Designing a minibinder against Sphingobacterium superoxide dismutase

A tryptophan lay at the heart of this site on Sphingobacterium superoxide dismutase, its broad ring flanked by histidines and asparagines. Off to one side, the target's N-terminal stretch offered a mix of basic and greasy side chains. The starting binder had 68 residues in three helices, with the middle helix running across the site.

Target sequence: MENKNRRTFIKNSLGLTTGLLMTQVLTGSAVPSILGGADKFRFAKAALPYGYADLEPAIDAQTMQIHYERHYNNYVVAANEAIEAEKVDVKQAQDLLRNISKYSGKLRNNAGGAYNHELFWSVLRPVRTDNKPGGSLAKAIDTAFGSFDKFKEEFTKTALSQFGAGWAWLVADQGKLKIGGTPNQDNPLMDISAFKGVPLLGLDVWEHAYYLHYQNKRVEYVNSWWSLVNWDRVQQYFDKSDKG

Starting binder: MSEFLEELAEALREALEEADSLMDIVFIKDQFIALAGEEDPDGSQREFYEIAREIFEEAVAEREEAQQ

Computed backbone of the complex, before any changes:
Amino acid sequence: MENKNRRTFIKNSLGLTTGLLMTQVLTGSAVPSILGGADKFRFAKAALPYGYADLEPAIDAQTMQIHYERHYNNYVVAANEAIEAEKVDVKQAQDLLRNISKYSGKLRNNAGGAYNHELFWSVLRPVRTDNKPGGSLAKAIDTAFGSFDKFKEEFTKTALSQFGAGWAWLVADQGKLKIGGTPNQDNPLMDISAFKGVPLLGLDVWEHAYYLHYQNKRVEYVNSWWSLVNWDRVQQYFDKSDKG
Amino acid sequence: MSEFLEELAEALREALEEADSLMDIVFIKDQFIALAGEEDPDGSQREFYEIAREIFEEAVAEREEAQQ
Repeated sequence: MENKNRRTFIKNSLGLTTGLLMTQVLTGSAVPSILGGADKFRFAKAALPYGYADLEPAIDAQTMQIHYERHYNNYVVAANEAIEAEKVDVKQAQDLLRNISKYSGKLRNNAGGAYNHELFWSVLRPVRTDNKPGGSLAKAIDTAFGSFDKFKEEFTKTALSQFGAGWAWLVADQGKLKIGGTPNQDNPLMDISAFKGVPLLGLDVWEHAYYLHYQNKRVEYVNSWWSLVNWDRVQQYFDKSDKG
Repeated sequence: MSEFLEELAEALREALEEADSLMDIVFIKDQFIALAGEEDPDGSQREFYEIAREIFEEAVAEREEAQQ
């Protein structure tokens, strides 16, 4: 009896009853960005730059819909709830993340999730053949890794070696490009992260990102994902990291 | 395995039995993994990940069998 009540409490806390699951998706559309003015930071739910089907066949439309509407939305809502409850007083996400060690595991997970998914959406675009970077980003990749092909090989190895749930990253650190992974919803801006730098590109390797289409074949997901990388946006992030 | 992770695993089994679709099962499984990380971010989350995956695989197999 006590264990059954506790299990019900856990499921309710996660919003897992049928009605709560649908309500949580809908109520997560509440407008936190209106409340997150310059004086108090709150995550704003980023709009997708494309439709749910626009990343086919590399990422299926059903995955995009649930990933955006349920996983990402829940991270944003829960992050803002934790910011309020823990009286976080920062002006931008980076200040929160660089000090995440001062806050709860709930805030770490949900603020990380909100940041990571917003970055993820921004560096995807519809499939392109022969999708590669140009300009100064291409030169920086060659300098750091030897070639674009060697960069892809190292990044793919990182994504595949990430045990369990996590992310693979390309970051800038004092003008140098680095590849590494983070567990769960940790990211390279966090003071607790062993792998640090300014994120330029992130790949979500949680199973919710690929299981419907690829099942346990993460390597097929990663291989297909290369065609989706928005290298123009990655270049913009690289330029911004270089200027400080 | 800690008492918390055992309770989380039992709650996961119950939640997956009640789920309507494969899409819900994937969502629910990852929500439970996330909760384990929230409660013990530097602890035995690797252990729970493997337990959750096993429970999830069983739920997928049972649903595929029922649809035959």

All structures and binding outcomes here came from computation, and none from experiment. A script chose the edits, and each candidate was built on and compared with the best design so far, the baseline. Edited positions always belong to the binder.

The first candidate carried P41->T in the loop after the middle helix, where the proline grazed target G105 and R108. Predicted binding was diminished. The threonine made no lasting contact, and the binder's D42 lost its salt bridge to target R108. Proline's rigidity may have held the loop in position.

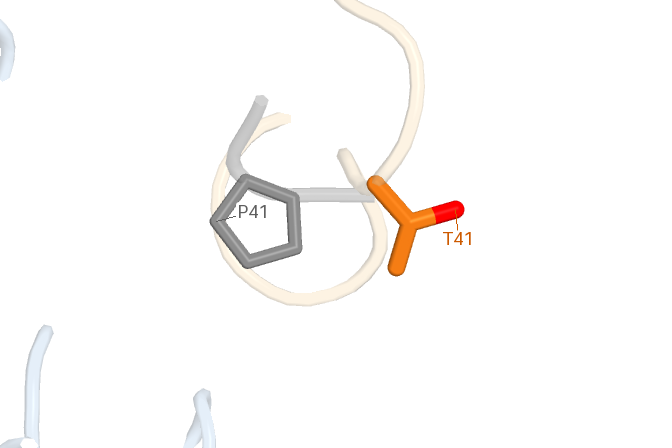
P41->T, with the old binder overlaid on the new pose, the old side chain gray and the new one orange; target residues, blue in the close-ups, are too distant to appear here. Each close-up shows one of several predicted models, with close polar atoms joined by dashes; the text counts only contacts that most of the models share.

Next came L35->Y in the middle helix and R46->E in the third. The leucine had rested on target L14, and the arginine on target F163. Modelled binding after these edits was reduced. The tyrosine reached target I10 as well as L14, and the glutamate still lay against F163, but contacts shifted along the middle helix. The bulkier ring may have nudged that helix, though the edits were not separated.

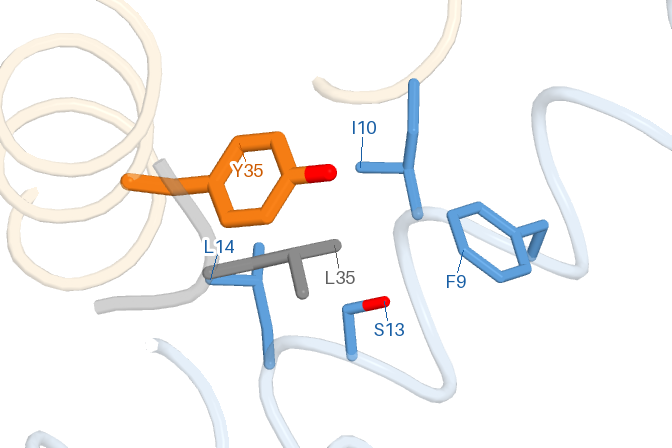
L35->Y beside target F9, I10, S13 and L14.

D30->N was paired with F56->V. The aspartate had sat against target W206 and H208, hydrogen bonding to the histidine, while the phenylalanine in the third helix leaned on target Y211. With both applied, predicted binding was sharply reduced. No reliable pose emerged, so the new contacts could not be read, and neither edit could be singled out.

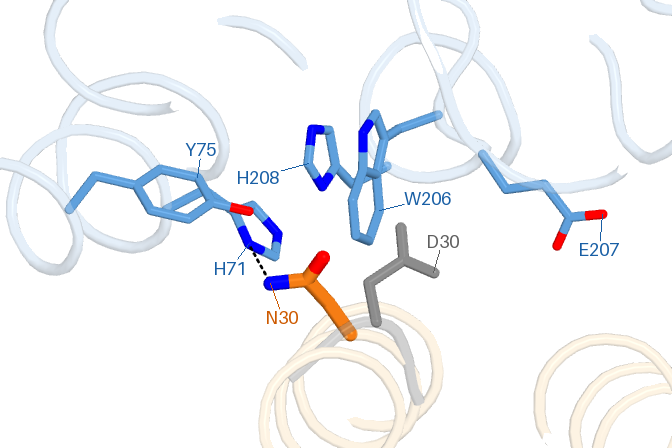
D30->N with target H71, Y75, W206, E207 and H208.

E57->I replaced a third-helix glutamate that only brushed target Y211. This variant was expected to bind on par with the baseline, which stayed in place. The isoleucine found no steady partner, suggesting that the position lay too far out to matter much.

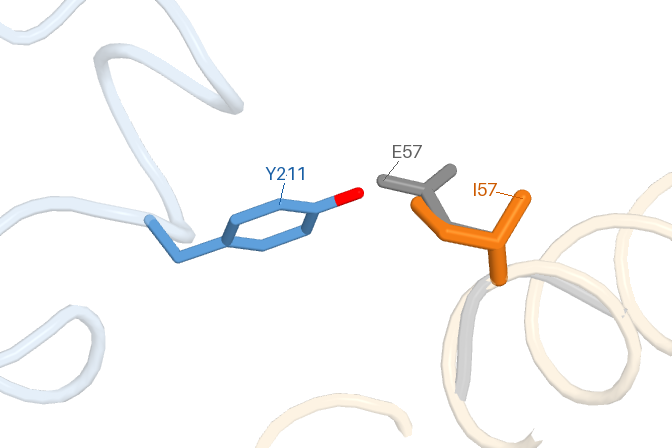
E57->I near target Y211.

G37->I changed a middle-helix glycine that had no stable contact with the target. Predicted binding was enhanced, and this became the baseline. The isoleucine nestled against target N109, N184 and W206, while the binder's P41 settled onto target G105 and R108. The new side chain probably filled an empty space beside the tryptophan, and replacing glycine may also have steadied the helix.

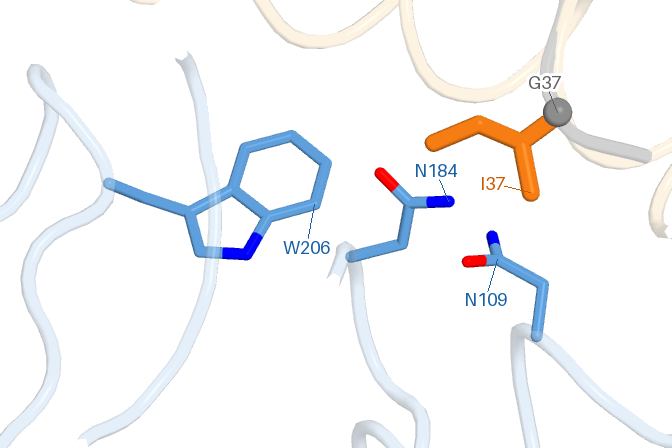
G37->I among target N109, N184 and W206.

The following candidate combined I37->G with F56->W, changing the isoleucine beside target N109, N184 and W206 and the ring on target Y211. Computed binding after the pair was reduced. The glycine barely reached N184, while the new tryptophan covered target E207 and Y211, and the binder's D30 came close to the like charge of E207. Reopening the space at 37 was the likely cost, and the larger ring at 56 did not make up for it.

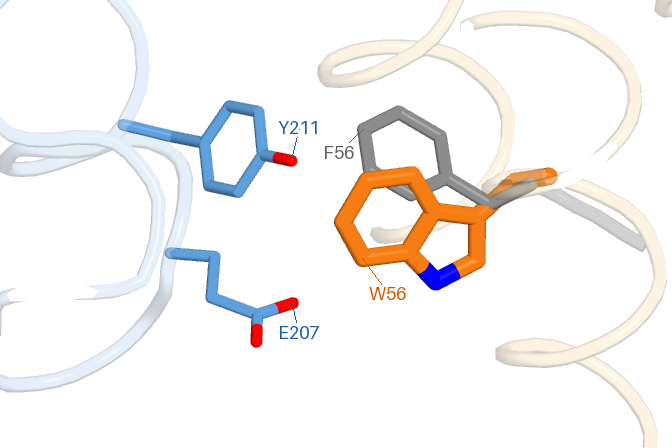
F56->W beside target E207 and Y211.

F27->Y was tried with R46->E. The middle-helix phenylalanine had lain against target L21, R70 and H71, and the arginine against target F163. With these applied, binding was predicted to be maintained, and neither was kept. The tyrosine traded target L21 for M22 and hydrogen bonded to target N74, while the glutamate stayed on F163. This apparent tolerance of R46->E pointed toward L35->Y as the earlier problem.

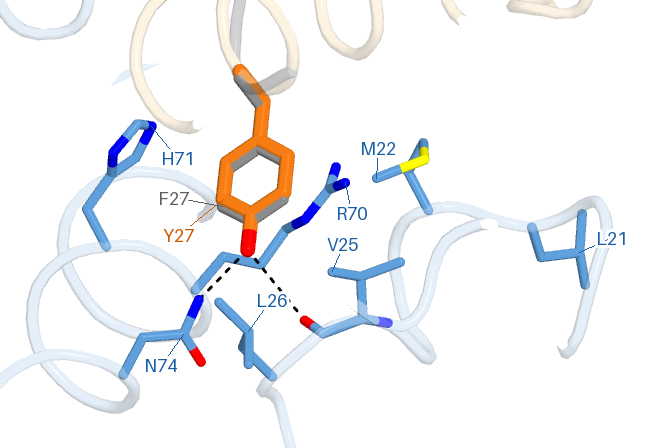
F27->Y with target L21, M22, V25, L26, R70, H71 and N74.

V26->I and A34->N both fell in the middle helix. The valine had touched target H208 and Y211, and the alanine had just reached target N109. The variant was expected to bind more strongly than the baseline, and both edits were carried forward. The isoleucine extended to target L212, while the asparagine lay against target Y75 and W206 and hydrogen bonded to Y75 and N109. Either the fuller hydrophobic fit or the new polar bonds could have outweighed some contacts lost by the first helix.

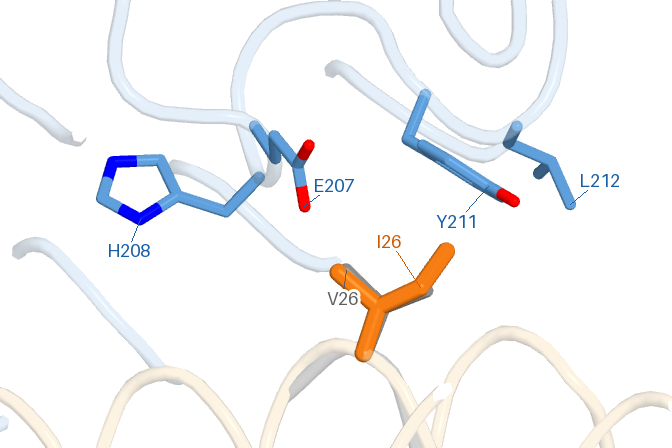
V26->I against target E207, H208, Y211 and L212.

E38->K and D42->V changed two acidic residues near the end of the middle helix. The glutamate had rested on target G105, K106 and N109 and hydrogen bonded to N109 and N110, while the aspartate paired with target R108. Predicted binding was diminished. The lysine kept only G105 and K106, the valine had no steady contact, and the binder's P41 lost its hold. A positive charge beside the target's K106 and R108 was plausibly a poor match.

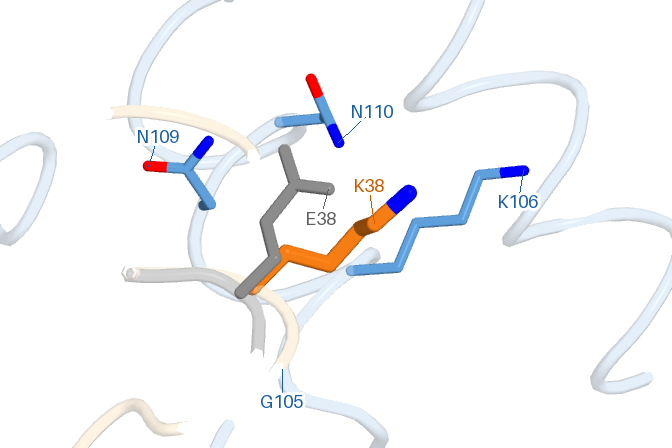
E38->K beside target G105, K106, N109 and N110.

Then came L22->V, at the start of the middle helix against target L212, together with D42->L, at the salt bridge to target R108. Modelled binding was essentially unchanged, and the baseline stood. The valine still reached L212, but the salt bridge and the contacts of the binder's P41 disappeared. These seemed dispensable, making E38->K the stronger suspect in the previous candidate and suggesting that the lost bridge alone did not explain P41->T.

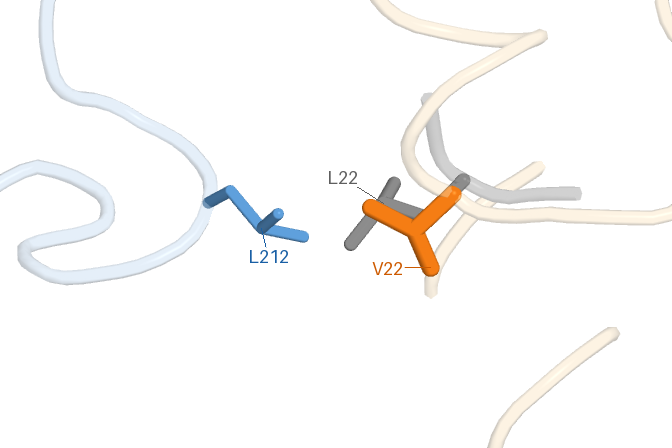
L22->V next to target L212.

N34->A was combined with E38->Q. The asparagine had hydrogen bonded to target Y75 and N109, and the glutamate to target N109 and N110. With both applied, expected binding was reduced. The alanine scarcely touched N109, the glutamine kept its hydrogen bond only to N110, and the binder's I37 slipped off N109. The polar network around that target asparagine appeared to matter, though each edit's share was unclear.

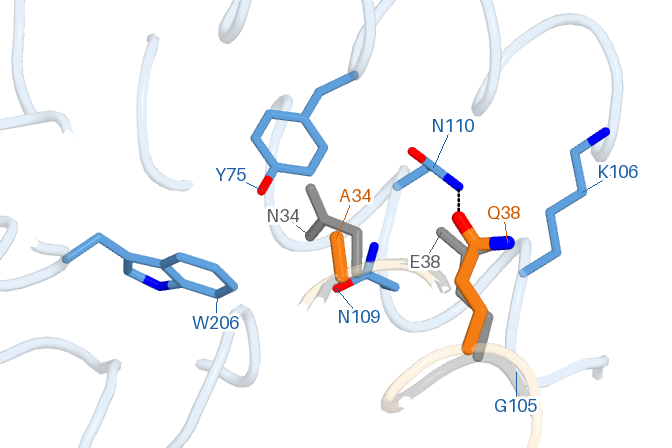
E38->Q and N34->A with target Y75, G105, K106, N109, N110 and W206.

F27->W enlarged the ring that lay on target R70 and H71. This variant was predicted to bind about as well as the baseline and was not adopted. The tryptophan kept those partners and added target N74. As with tyrosine, there seemed to be room for a larger aromatic but no reward for it.

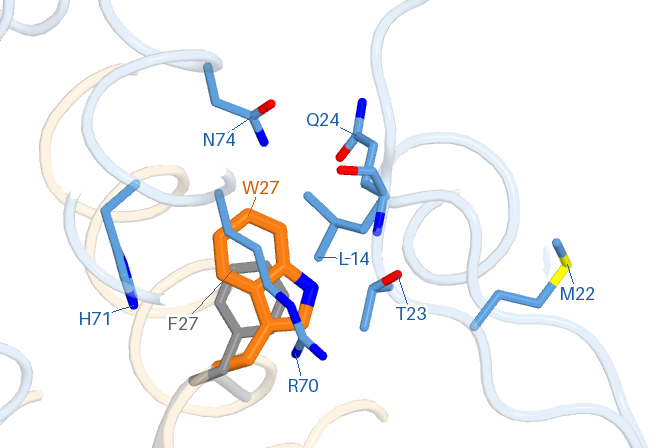
F27->W with target L14, M22, T23, Q24, R70, H71 and N74.

E3->Y in the first helix arrived with M23->A in the middle one. The glutamate had hydrogen bonded to target N3, and the methionine had pressed against target Q62, I66 and L212. Predicted binding was enhanced, making this the new baseline. The tyrosine kept a hydrogen bond to N3, the alanine only skimmed the methionine's partners, and the binder's E10, A11 and E14 closed onto target R7. Less bulk at 23 might have let the binder settle, but the contacts did not reveal which edit helped.

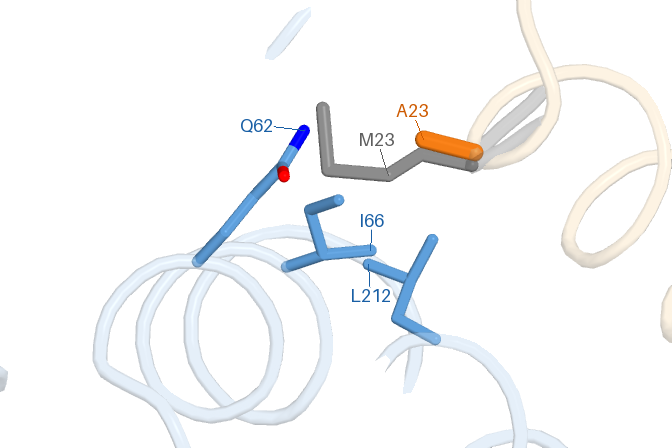
M23->A facing target Q62, I66 and L212.

N34->F changed the asparagine that lay against target Y75 and W206 and hydrogen bonded to Y75 and N109. Computed binding after the edit was reduced. The phenylalanine touched both aromatic rings but could not form those hydrogen bonds, and the binder's I28, I37 and E38 each lost some contact. Despite its aromatic walls, this pocket seemed to prefer a compact polar side chain.

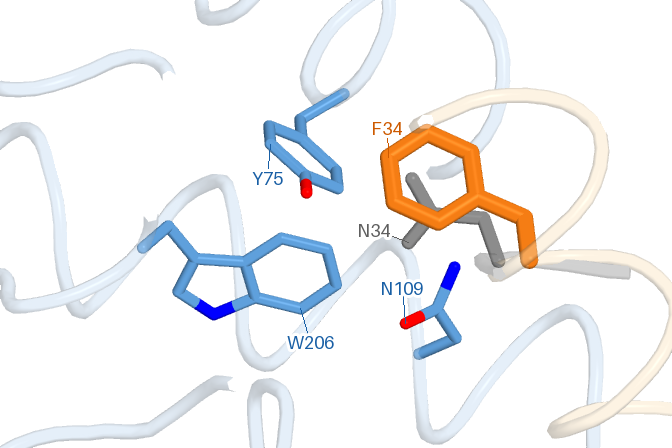
N34->F among target Y75, N109 and W206.

A11->L and E18->N both sat in the first helix, where the alanine met target R7 and I10 and the glutamate skirted target K11 and L16. With these applied, modelled binding was maintained, and the baseline was retained. The leucine added K11, the asparagine made no steady contact, and the binder's F4 found target F9 and I10. Those gains may have been offset as the binder's E14 lost its salt bridge to K11.

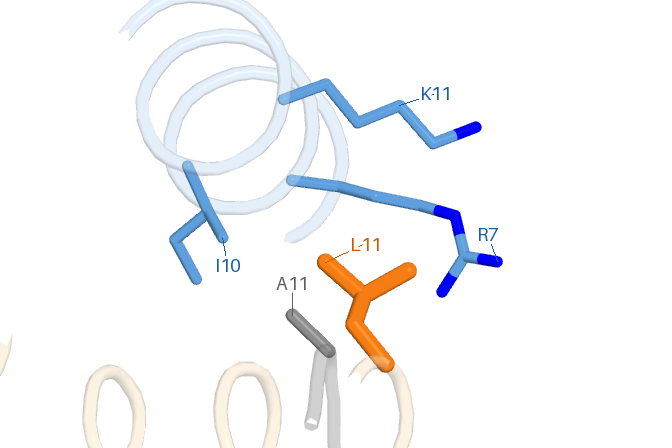
A11->L with target R7, I10 and K11.

E10->K, in the first helix against target R7, was paired with F32->M, in the middle helix against target I10, L14 and L16. The variant was expected to bind on par with the baseline, and it was set aside. The lysine placed a like charge near R7, and the methionine retained only I10. The contacts did not explain why these apparent losses cost so little.

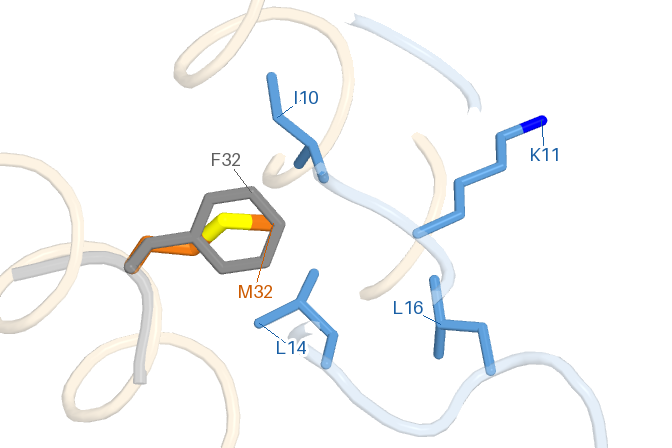
F32->M with target I10, K11, L14 and L16.

F27->Y returned, this time with D30->A. The phenylalanine had rested on target R70 and H71, while the aspartate touched target W206 and hydrogen bonded to target H71 and H208. Predicted binding was preserved, so the baseline remained. The tyrosine added target V25 and a hydrogen bond to target N74, and the alanine barely met the aspartate's partners. The aspartate was apparently not essential here, although the tyrosine may have compensated. Lost hydrogen bonds alone were thus a doubtful explanation for the result with D30->N and F56->V.

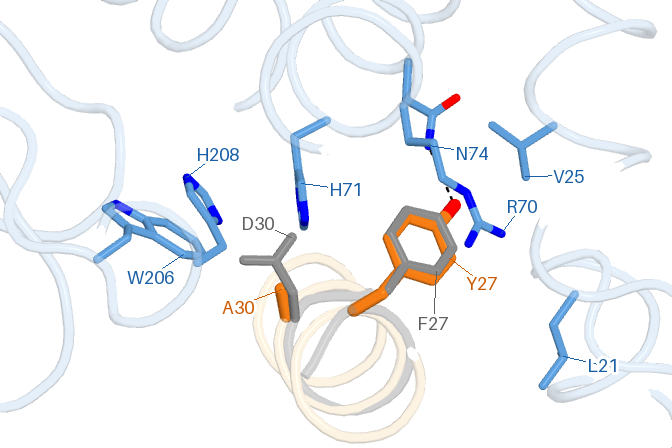
F27->Y and D30->A with target L21, V25, R70, H71, N74, W206 and H208.

I28->F and I33->L altered middle-helix isoleucines, the first lying on target L16 and L21 and the second on target W206. Modelled binding after these edits was reduced. The phenylalanine kept only L16 and the leucine stayed on W206, but the pose shifted and the first helix lost packing against target R7. Either change in shape could have unseated the binder.

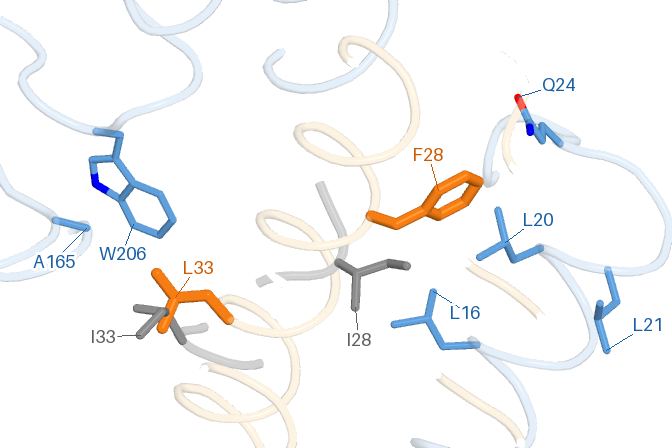
I28->F and I33->L with target L16, L20, L21, Q24, A165 and W206.

The best design overall was the candidate that introduced E3->Y and M23->A on top of G37->I, V26->I and A34->N. It was predicted to bind far better than the starting design, with a confidently modelled interface.

Final binder: MSYFLEELAEALREALEEADSLADIIFIKDQFINLAIEEDPDGSQREFYEIAREIFEEAVAEREEAQQ

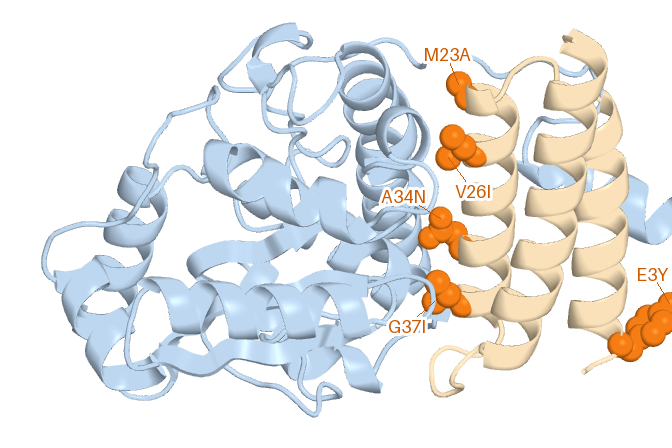
The final complex, with the target pale blue, the binder pale orange and the side chains that differ from the start shown as orange spheres.

The predictions favored a middle helix fitted closely around target W206. The clearest evidence was for a branched hydrophobic residue, isoleucine, at binder position 37 and a compact hydrogen-bonding one, asparagine, at 34. Beside them, glutamate at 38 appeared to suit target N109 and N110, and proline was preferred over threonine at 41. The best design also had isoleucines at 26, 28 and 33, leucine at 35, alanine at 23, tyrosine at 3 and phenylalanine at 56 against target Y211, though all these were tested only in pairs.

Elsewhere the predictions were more permissive. Position 27 accepted phenylalanine, tyrosine or tryptophan, and some changes at 10, 11, 18, 22, 32, 42, 46 and 57 made little difference. They argued against glycine at 37 and a bulky ring at 34. Less directly, they disfavored lysine at 38, tyrosine at 35, reshaping 28 and 33 together and, most sharply, combining D30->N with F56->V. Filling space and satisfying polar partners beside the target's tryptophan counted for more in predicted binding than adding contacts at the edges.